Target, a transposase family protein from Clostridium (possibly a single domain): MPLDFNFIENLIGLQDIKVRSLNVNNGVVEIYAESKTHSAICPKCNKTTYKVHDHREQSYEHLPIWNKVTIIHLKICRYVCECDLNHPFDETFCFIRKYQPHTIPFEKFVFKLTCKKHYKECG

Starting design, a 68-residue minibinder: NKERENLKQMLKPTIEFLGGAPAQIREYKRRIKEGKDVEYYKVMLEYVQRQAKLHRALYKQLVEMLAQ

The two are predicted to dock like this:
């Protein structure tokens, strides 16, 4: 049976992803992941489409695993809908913002570590 | 095979993290008692304790899967 990364996915703590592979190298953890659903809801007509137009990889720093810098290499597909075949659209993930280099959990963690110093200096 | 290689690739760093986590936890607790940078060390302590719990579960799963 092929290896199921379900347990490492729980350790990562990100919703609706499937880990395809990982590599631990030079103190960095690299995780290659993609959407579990392989579909997207069209923003124009709200129908579900399974038609992939193309895909790309985006990389995001996430919370450390094994006390190592952890990078998520996320496969991001663009989909097309029957209602408008000329305007593909990106799938979305709840744990990232499109143009940010860090996952939302990472941003929240850093905010906690630094915000207390800045916000405690009120006066 | 590939599955065993992936399991072994995860096993070593899991053992290393779990071996070092008690010392990290003791150090953060000591720093909190000293009263210096308390909030920073509280955040770090919570994170390491949560990670240790998750890594212990991972370790158990890896050992079971590697035992054939």
């Amino acid at each position: 049976m092929p290896l199921d990364f379900n347990f490492i996915e729980n350790l990562i703590g990100l919703q609706d992803i499937k880990v395809r592979s990982l590599n631990v190298n030079n103190g960095v953890v690299e995780i290659y992941a993609e959407s579990k659903t392989h579909s997207a809801i069209c923003p124009k007509c709200n129908k579900t489409t399974y038609k992939v137009h193309d895909h790309r990889e985006q990389s995001y720093e996430h919370l450390p695993i094994w006390n190592k810098v952890t990078i998520i290499h996320l496969k991001i597909c663009r989909y097309v809908c029957e209602c408008d075949l000329n305007h593909p659209f990106d799938e979305t993930f709840c744990f990232i913002r499109k143009y940010q280099p860090h996952t939302i959990p990472f941003e929240k963690f850093v905010f906690k570590l630094t915000c207390k110093k800045h916000y405690k200096e009120c006066g | 095979n590939k599955e065993r290689e992936n399991l072994k690739q995860m096993l070593k760093p899991t053992i290393e993290f779990l071996g070092g986590a008690p010392a990290q936890i003791r150090e953060y607790k000591r720093r909190i008692k000293e009263g210096k940078d308390v909030e920073y060390y509280k955040v770090m302590l919570e994170y390491v304790q949560r990670q240790a719990k998750l890594h212990r579960a991972l370790y158990k799963q890896l050992v079971e899967m590697l035992a054939q």

The binder's two helices lie against a largely hydrophobic site that includes target L3, F7, I8 and L11, a strand at L22 to V24, a loop at L63 to K68, and a helix bearing F109 and L113. The structures are models, and every effect on binding is computed rather than measured. Each variant is compared with the baseline, the best design so far, and mutations always refer to the binder.

Q: Is the variant with M10→L, F17→L and A57→Q predicted to be an improvement or a regression?

A: A regression. In helix 1, L10 keeps methionine's contacts with target L22 and W66 but loses I8, while L17 still meets target W66 and N67. Position 57 has no steady contact either way. Hydrogen bonds to target V24 and N67 also vanish, and no single mutation can be blamed.

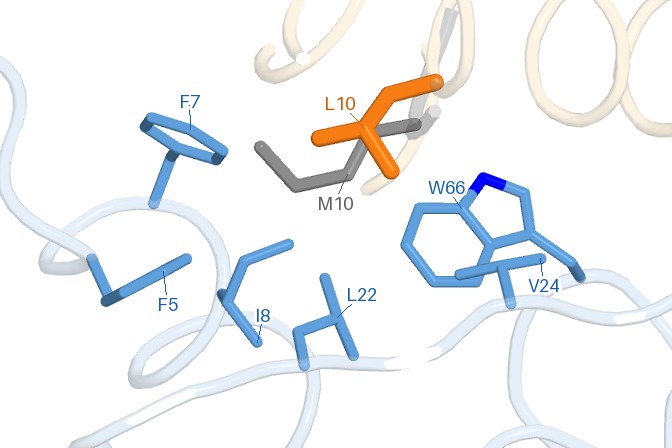
M10→L near target I8, L22 and W66, with the old side chain gray, the new one orange and target residues blue. Dashes in these pictures mark polar contacts in a single prediction; the text counts only contacts that most of the models share.

Q: Does H55→N raise, lower or preserve predicted binding?

A: It raises it, and this variant becomes the baseline. The helix 2 histidine rests against target L11 and W66 and hydrogen-bonds to the W66 backbone. Asparagine gives up the packing but still bonds to W66, suggesting that a compact polar group fits better here.

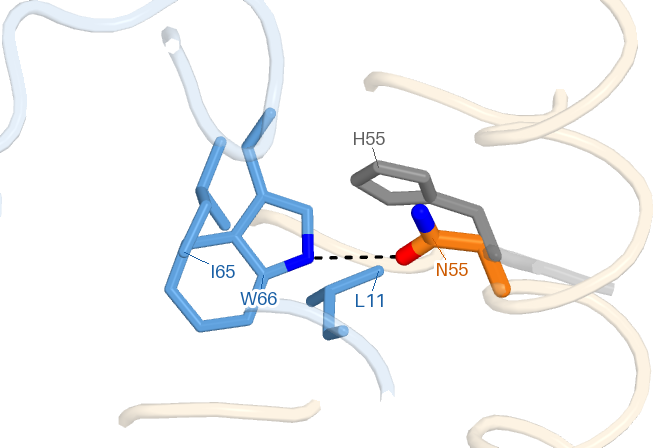
H55→N beside target L11, I65 and W66.

Q: Could E3→Y cost the binder some of its grip?

A: No, the modelled grip stays about the same. At the start of helix 1, both side chains lean on target L3, so the ring finds no new partner. The mutation is not kept.

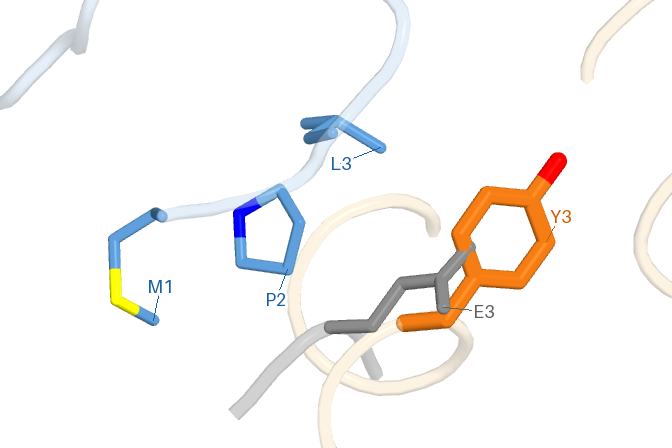
E3→Y beside target M1, P2 and L3.

Q: Is the variant with E3→Y, N6→M and P13→Q predicted to bind worse than the baseline?

A: No, they're comparable, and the baseline stands. M6 reaches beyond target L3 to S21 and L22, and Q13 adds contact with target V24 and a hydrogen bond to K68. Losses may offset these gains: binder L7 and M10 leave target L3, and binder Q9 loses its bond to the target's L22 backbone.

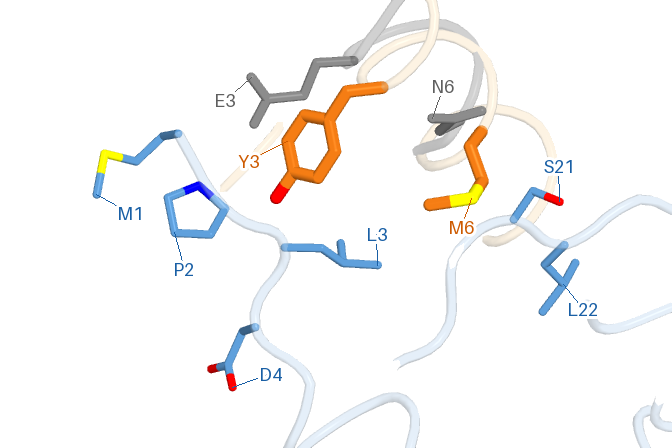
E3→Y and N6→M near target L3, S21 and L22.

Q: Do E3→I, Q24→W and Y47→E make a tighter or a looser binder?

A: Far looser, the prediction says. In helix 2, Y47 covers target L63, P64 and F109 and hydrogen-bonds to the P64 backbone, whereas glutamate only grazes P64. A charge probably suits this greasy patch poorly. However, W24 also trades a hydrogen bond to target N67 for packing, and I3 shifts from target L3 to M1.

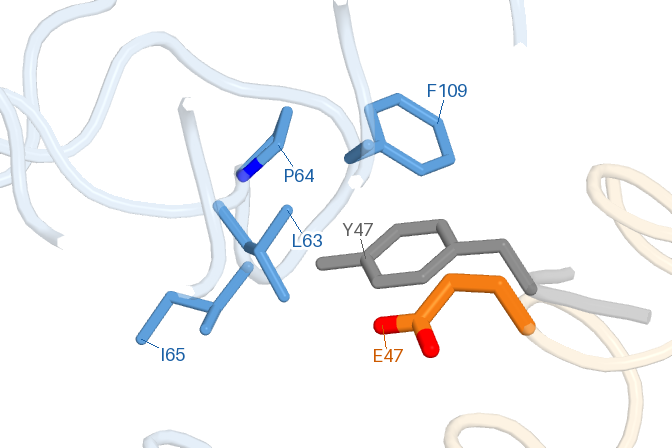
Y47→E facing target L63, P64 and F109.

Q: Are Q9→M, F17→L and L58→F together a predicted step forward or back?

A: A step back. M9 still lies along target L22 to V24, but its side chain cannot replace glutamine's hydrogen bonds to that strand's backbone. L17 loses target N67. In helix 2, F58 adds target L11 to its contacts with F7 and I8, without rescuing the variant.

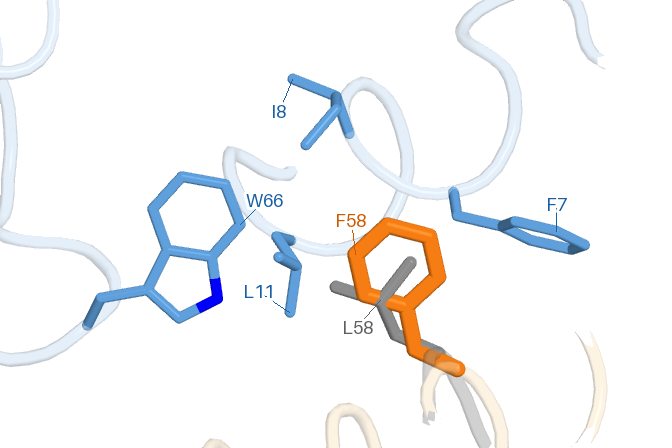
L58→F beside target F7, I8 and L11.

Q: What does M10→I do to computed binding?

A: It preserves it, and the baseline keeps methionine. The shorter, branched isoleucine loses target L3 and F7 but holds F5, I8 and W66, which is apparently enough.

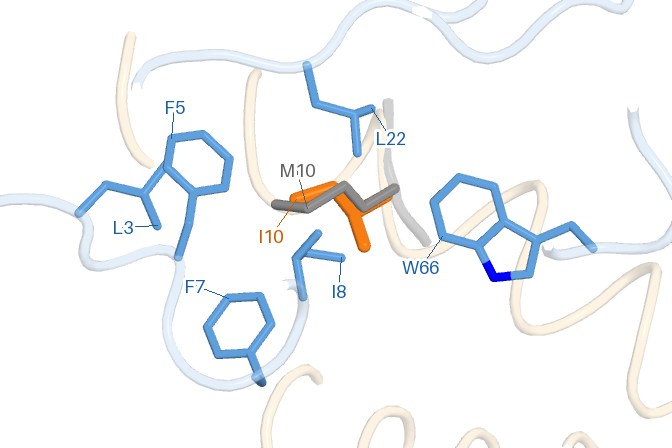
M10→I among target F5, F7, I8 and W66.

Q: Could E3→K, L7→M and Y47→L weaken the binder's hold?

A: Yes, the predicted hold loosens. K3 and M7 both leave target L3 and merely brush D4. L47 stays on target P64 and F109 but loses L63 and has no hydroxyl for the backbone bond. Either region could contribute to the decline.

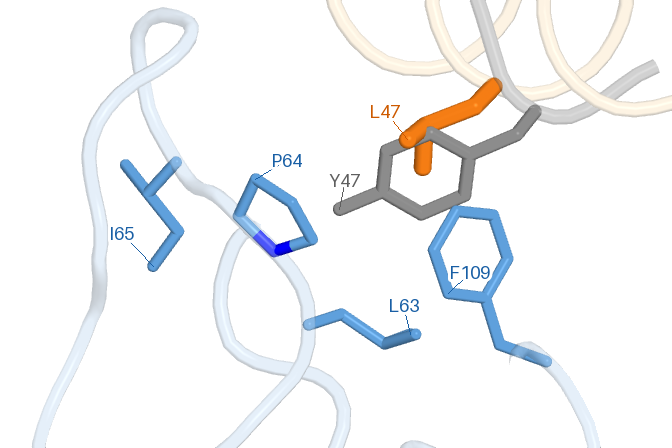
Y47→L facing target L63, P64 and F109.

Q: Is the variant with Q9→W, F17→L and L54→M expected to bind worse?

A: Yes, far worse. It cannot be placed reliably on the target, so its contacts are unknown. In the baseline, Q9 bonds to the backbone of target L22 and V24, and L54 in helix 2 rests on target L11. Tryptophan may be too bulky beside the strand, but that is conjecture.

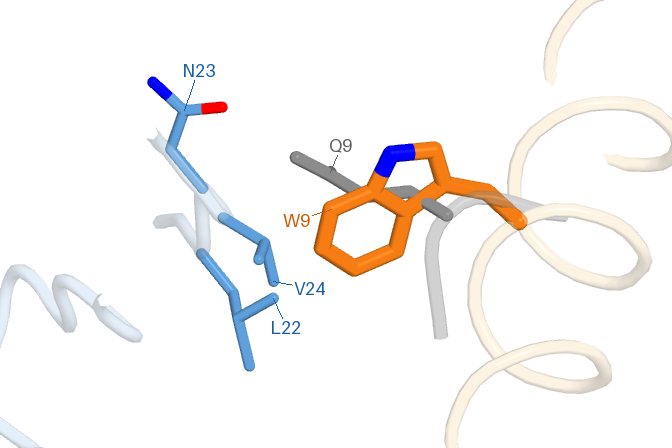
Q9→W, with target L22, N23 and V24.

Q: With T14→W, Q51→Y and N55→W, is predicted binding tighter or looser?

A: Far looser, with no dependable bound arrangement. Baseline T14 and N55 hydrogen-bond to target W66 from opposite helices, and Q51 bonds to the target's L11 backbone. Large rings in place of these polar groups plausibly crowd the interface.

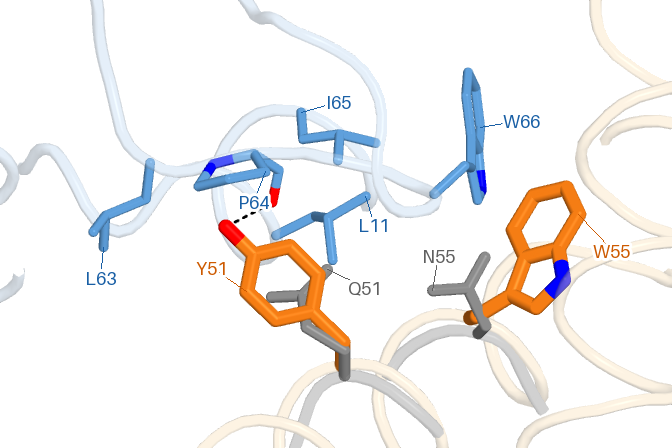
Q51→Y and N55→W, with target L11, P64 and W66.

Q: Is the variant with P13→Q, F17→Y and L58→A an improvement or a regression?

A: A predicted improvement, and all three mutations enter the baseline. Q13 stays against target W66 and adds a hydrogen bond to K68, Y17 keeps a ring on target W66 and N67, and A58 retains target F7 while releasing I8. Removing proline may also steady helix 1. Still, P13→Q made the same bond in an earlier variant with no net gain, so the credit belongs to the combination.

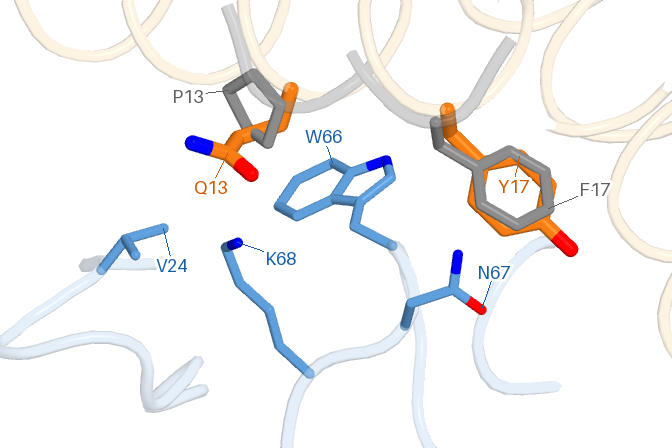
P13→Q and F17→Y beside target W66, N67 and K68.

Q: Do Q24→D, L54→K and A58→G raise, lower or preserve modelled binding?

A: They preserve it and are not adopted. K54 keeps leucine's contacts with target N10 and L11, presumably through its long carbon chain, and adds a bond to the N10 backbone. G58 nearly loses target F7, and position 24 hardly reaches target N67 in either form.

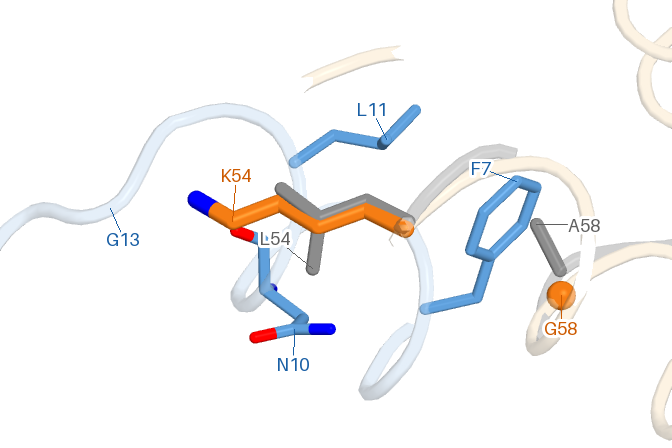
L54→K and A58→G near target F7, N10 and L11.

Q: Could N6→G, Q51→I and N55→V cost the binder some grip?

A: Yes, the computed grip loosens greatly. The original side chains hydrogen-bond to the target's L22 backbone, L11 backbone and W66, respectively, and none of their replacements can. V55 still touches W66, but nonpolar contact seems a poor substitute for this set of bonds.

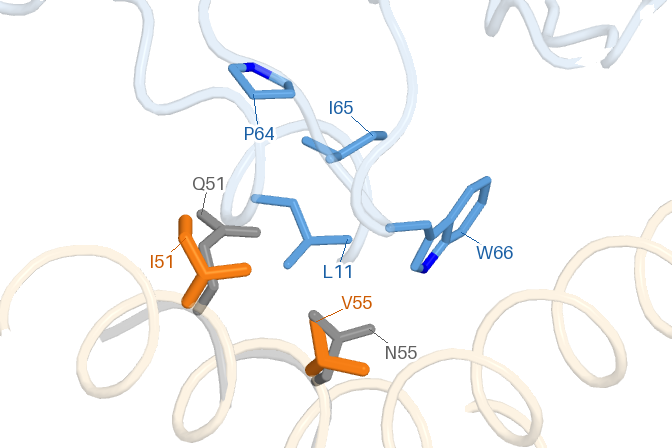
Q51→I and N55→V near target L11, P64 and W66.

Q: Is the variant with Y40→W, L54→D and A58→R worse at binding than the baseline?

A: Yes, it is predicted to be far worse, and the model finds no trustworthy placement. These helix 2 positions previously met target L113, N10 with L11, and F7, respectively. Unlike lysine, aspartate at 54 offers little carbon to lay against L11, a possible cause that the other mutations obscure.

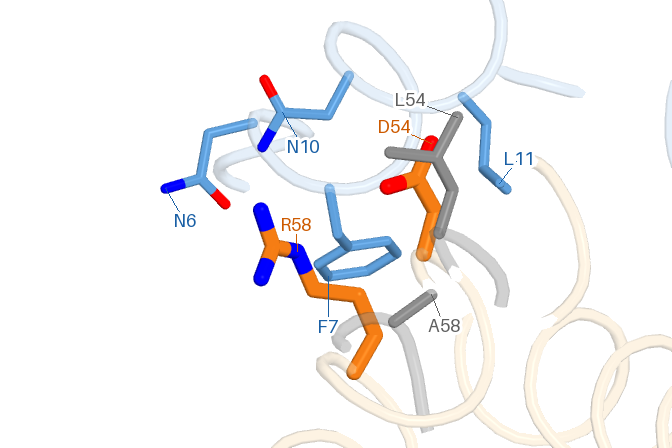
L54→D and A58→R, with target F7, N10 and L11.

Q: Is the Y47→I variant a tighter or a looser binder?

A: Looser, by prediction. Isoleucine keeps only target F109, losing L63, P64 and the backbone hydrogen bond. With this mutation isolated, hydrophobicity alone looks insufficient: tyrosine's reach, its hydroxyl or both seem to matter.

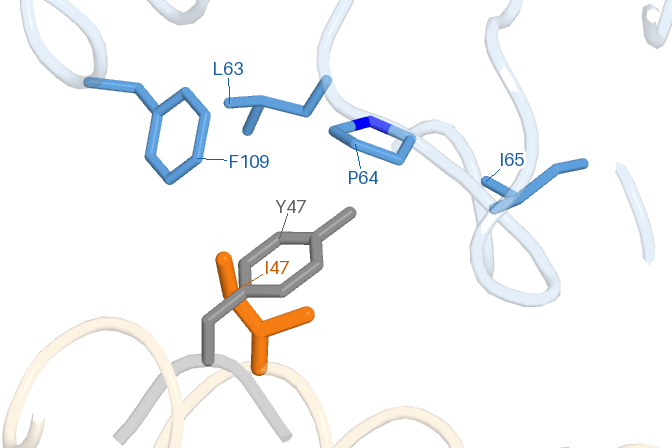
Y47→I facing target L63, P64 and F109.

Q: On the present baseline, is M10→I a predicted gain or loss?

A: Neither; it performs on par and is not kept. Isoleucine holds target F7, L22 and W66 while giving up F5 and I8. Its partners differ from before, suggesting a forgiving hydrophobic pocket.

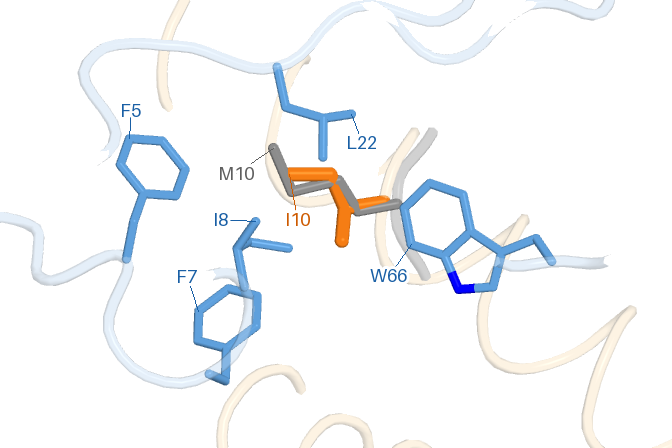
M10→I among target F7, L22 and W66.

The best design overall carries P13→Q, F17→Y, H55→N and L58→A, and is predicted to bind better than the start through a confidently modelled interface: NKERENLKQMLKQTIEYLGGAPAQIREYKRRIKEGKDVEYYKVMLEYVQRQAKLNRAAYKQLVEMLAQ

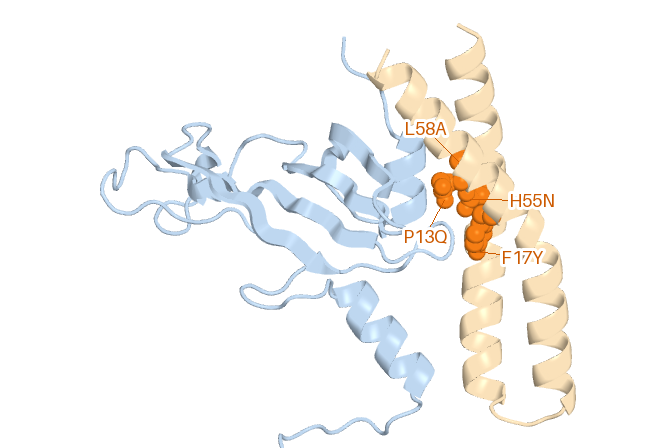
The final complex, with the target pale blue, the binder pale orange and the mutated side chains as orange spheres.

The predictions favor a binder that surrounds target W66 with methionine or isoleucine at 10, an aromatic ring at 17, asparagine at 55, and glutamine at 13, which also reaches target K68. They favor tyrosine at 47, spanning target L63, P64 and F109, with binder Y40, V43 and M44 covering target L113. Polar side chains at 6 and 51 supply bonds to the target's backbone, and glutamine at 9 lies along its strand. Leucine or lysine at 54 can cover target L11, and alanine suffices at 58 beside target F7.

The clearest thing to avoid is replacing Y47 with a shorter side chain. Leucine at 17, bulky or nonpolar replacements at 9, 51 and 55, and aspartate at 54 with arginine at 58 also accompany weaker predicted binding, though only ever alongside other mutations.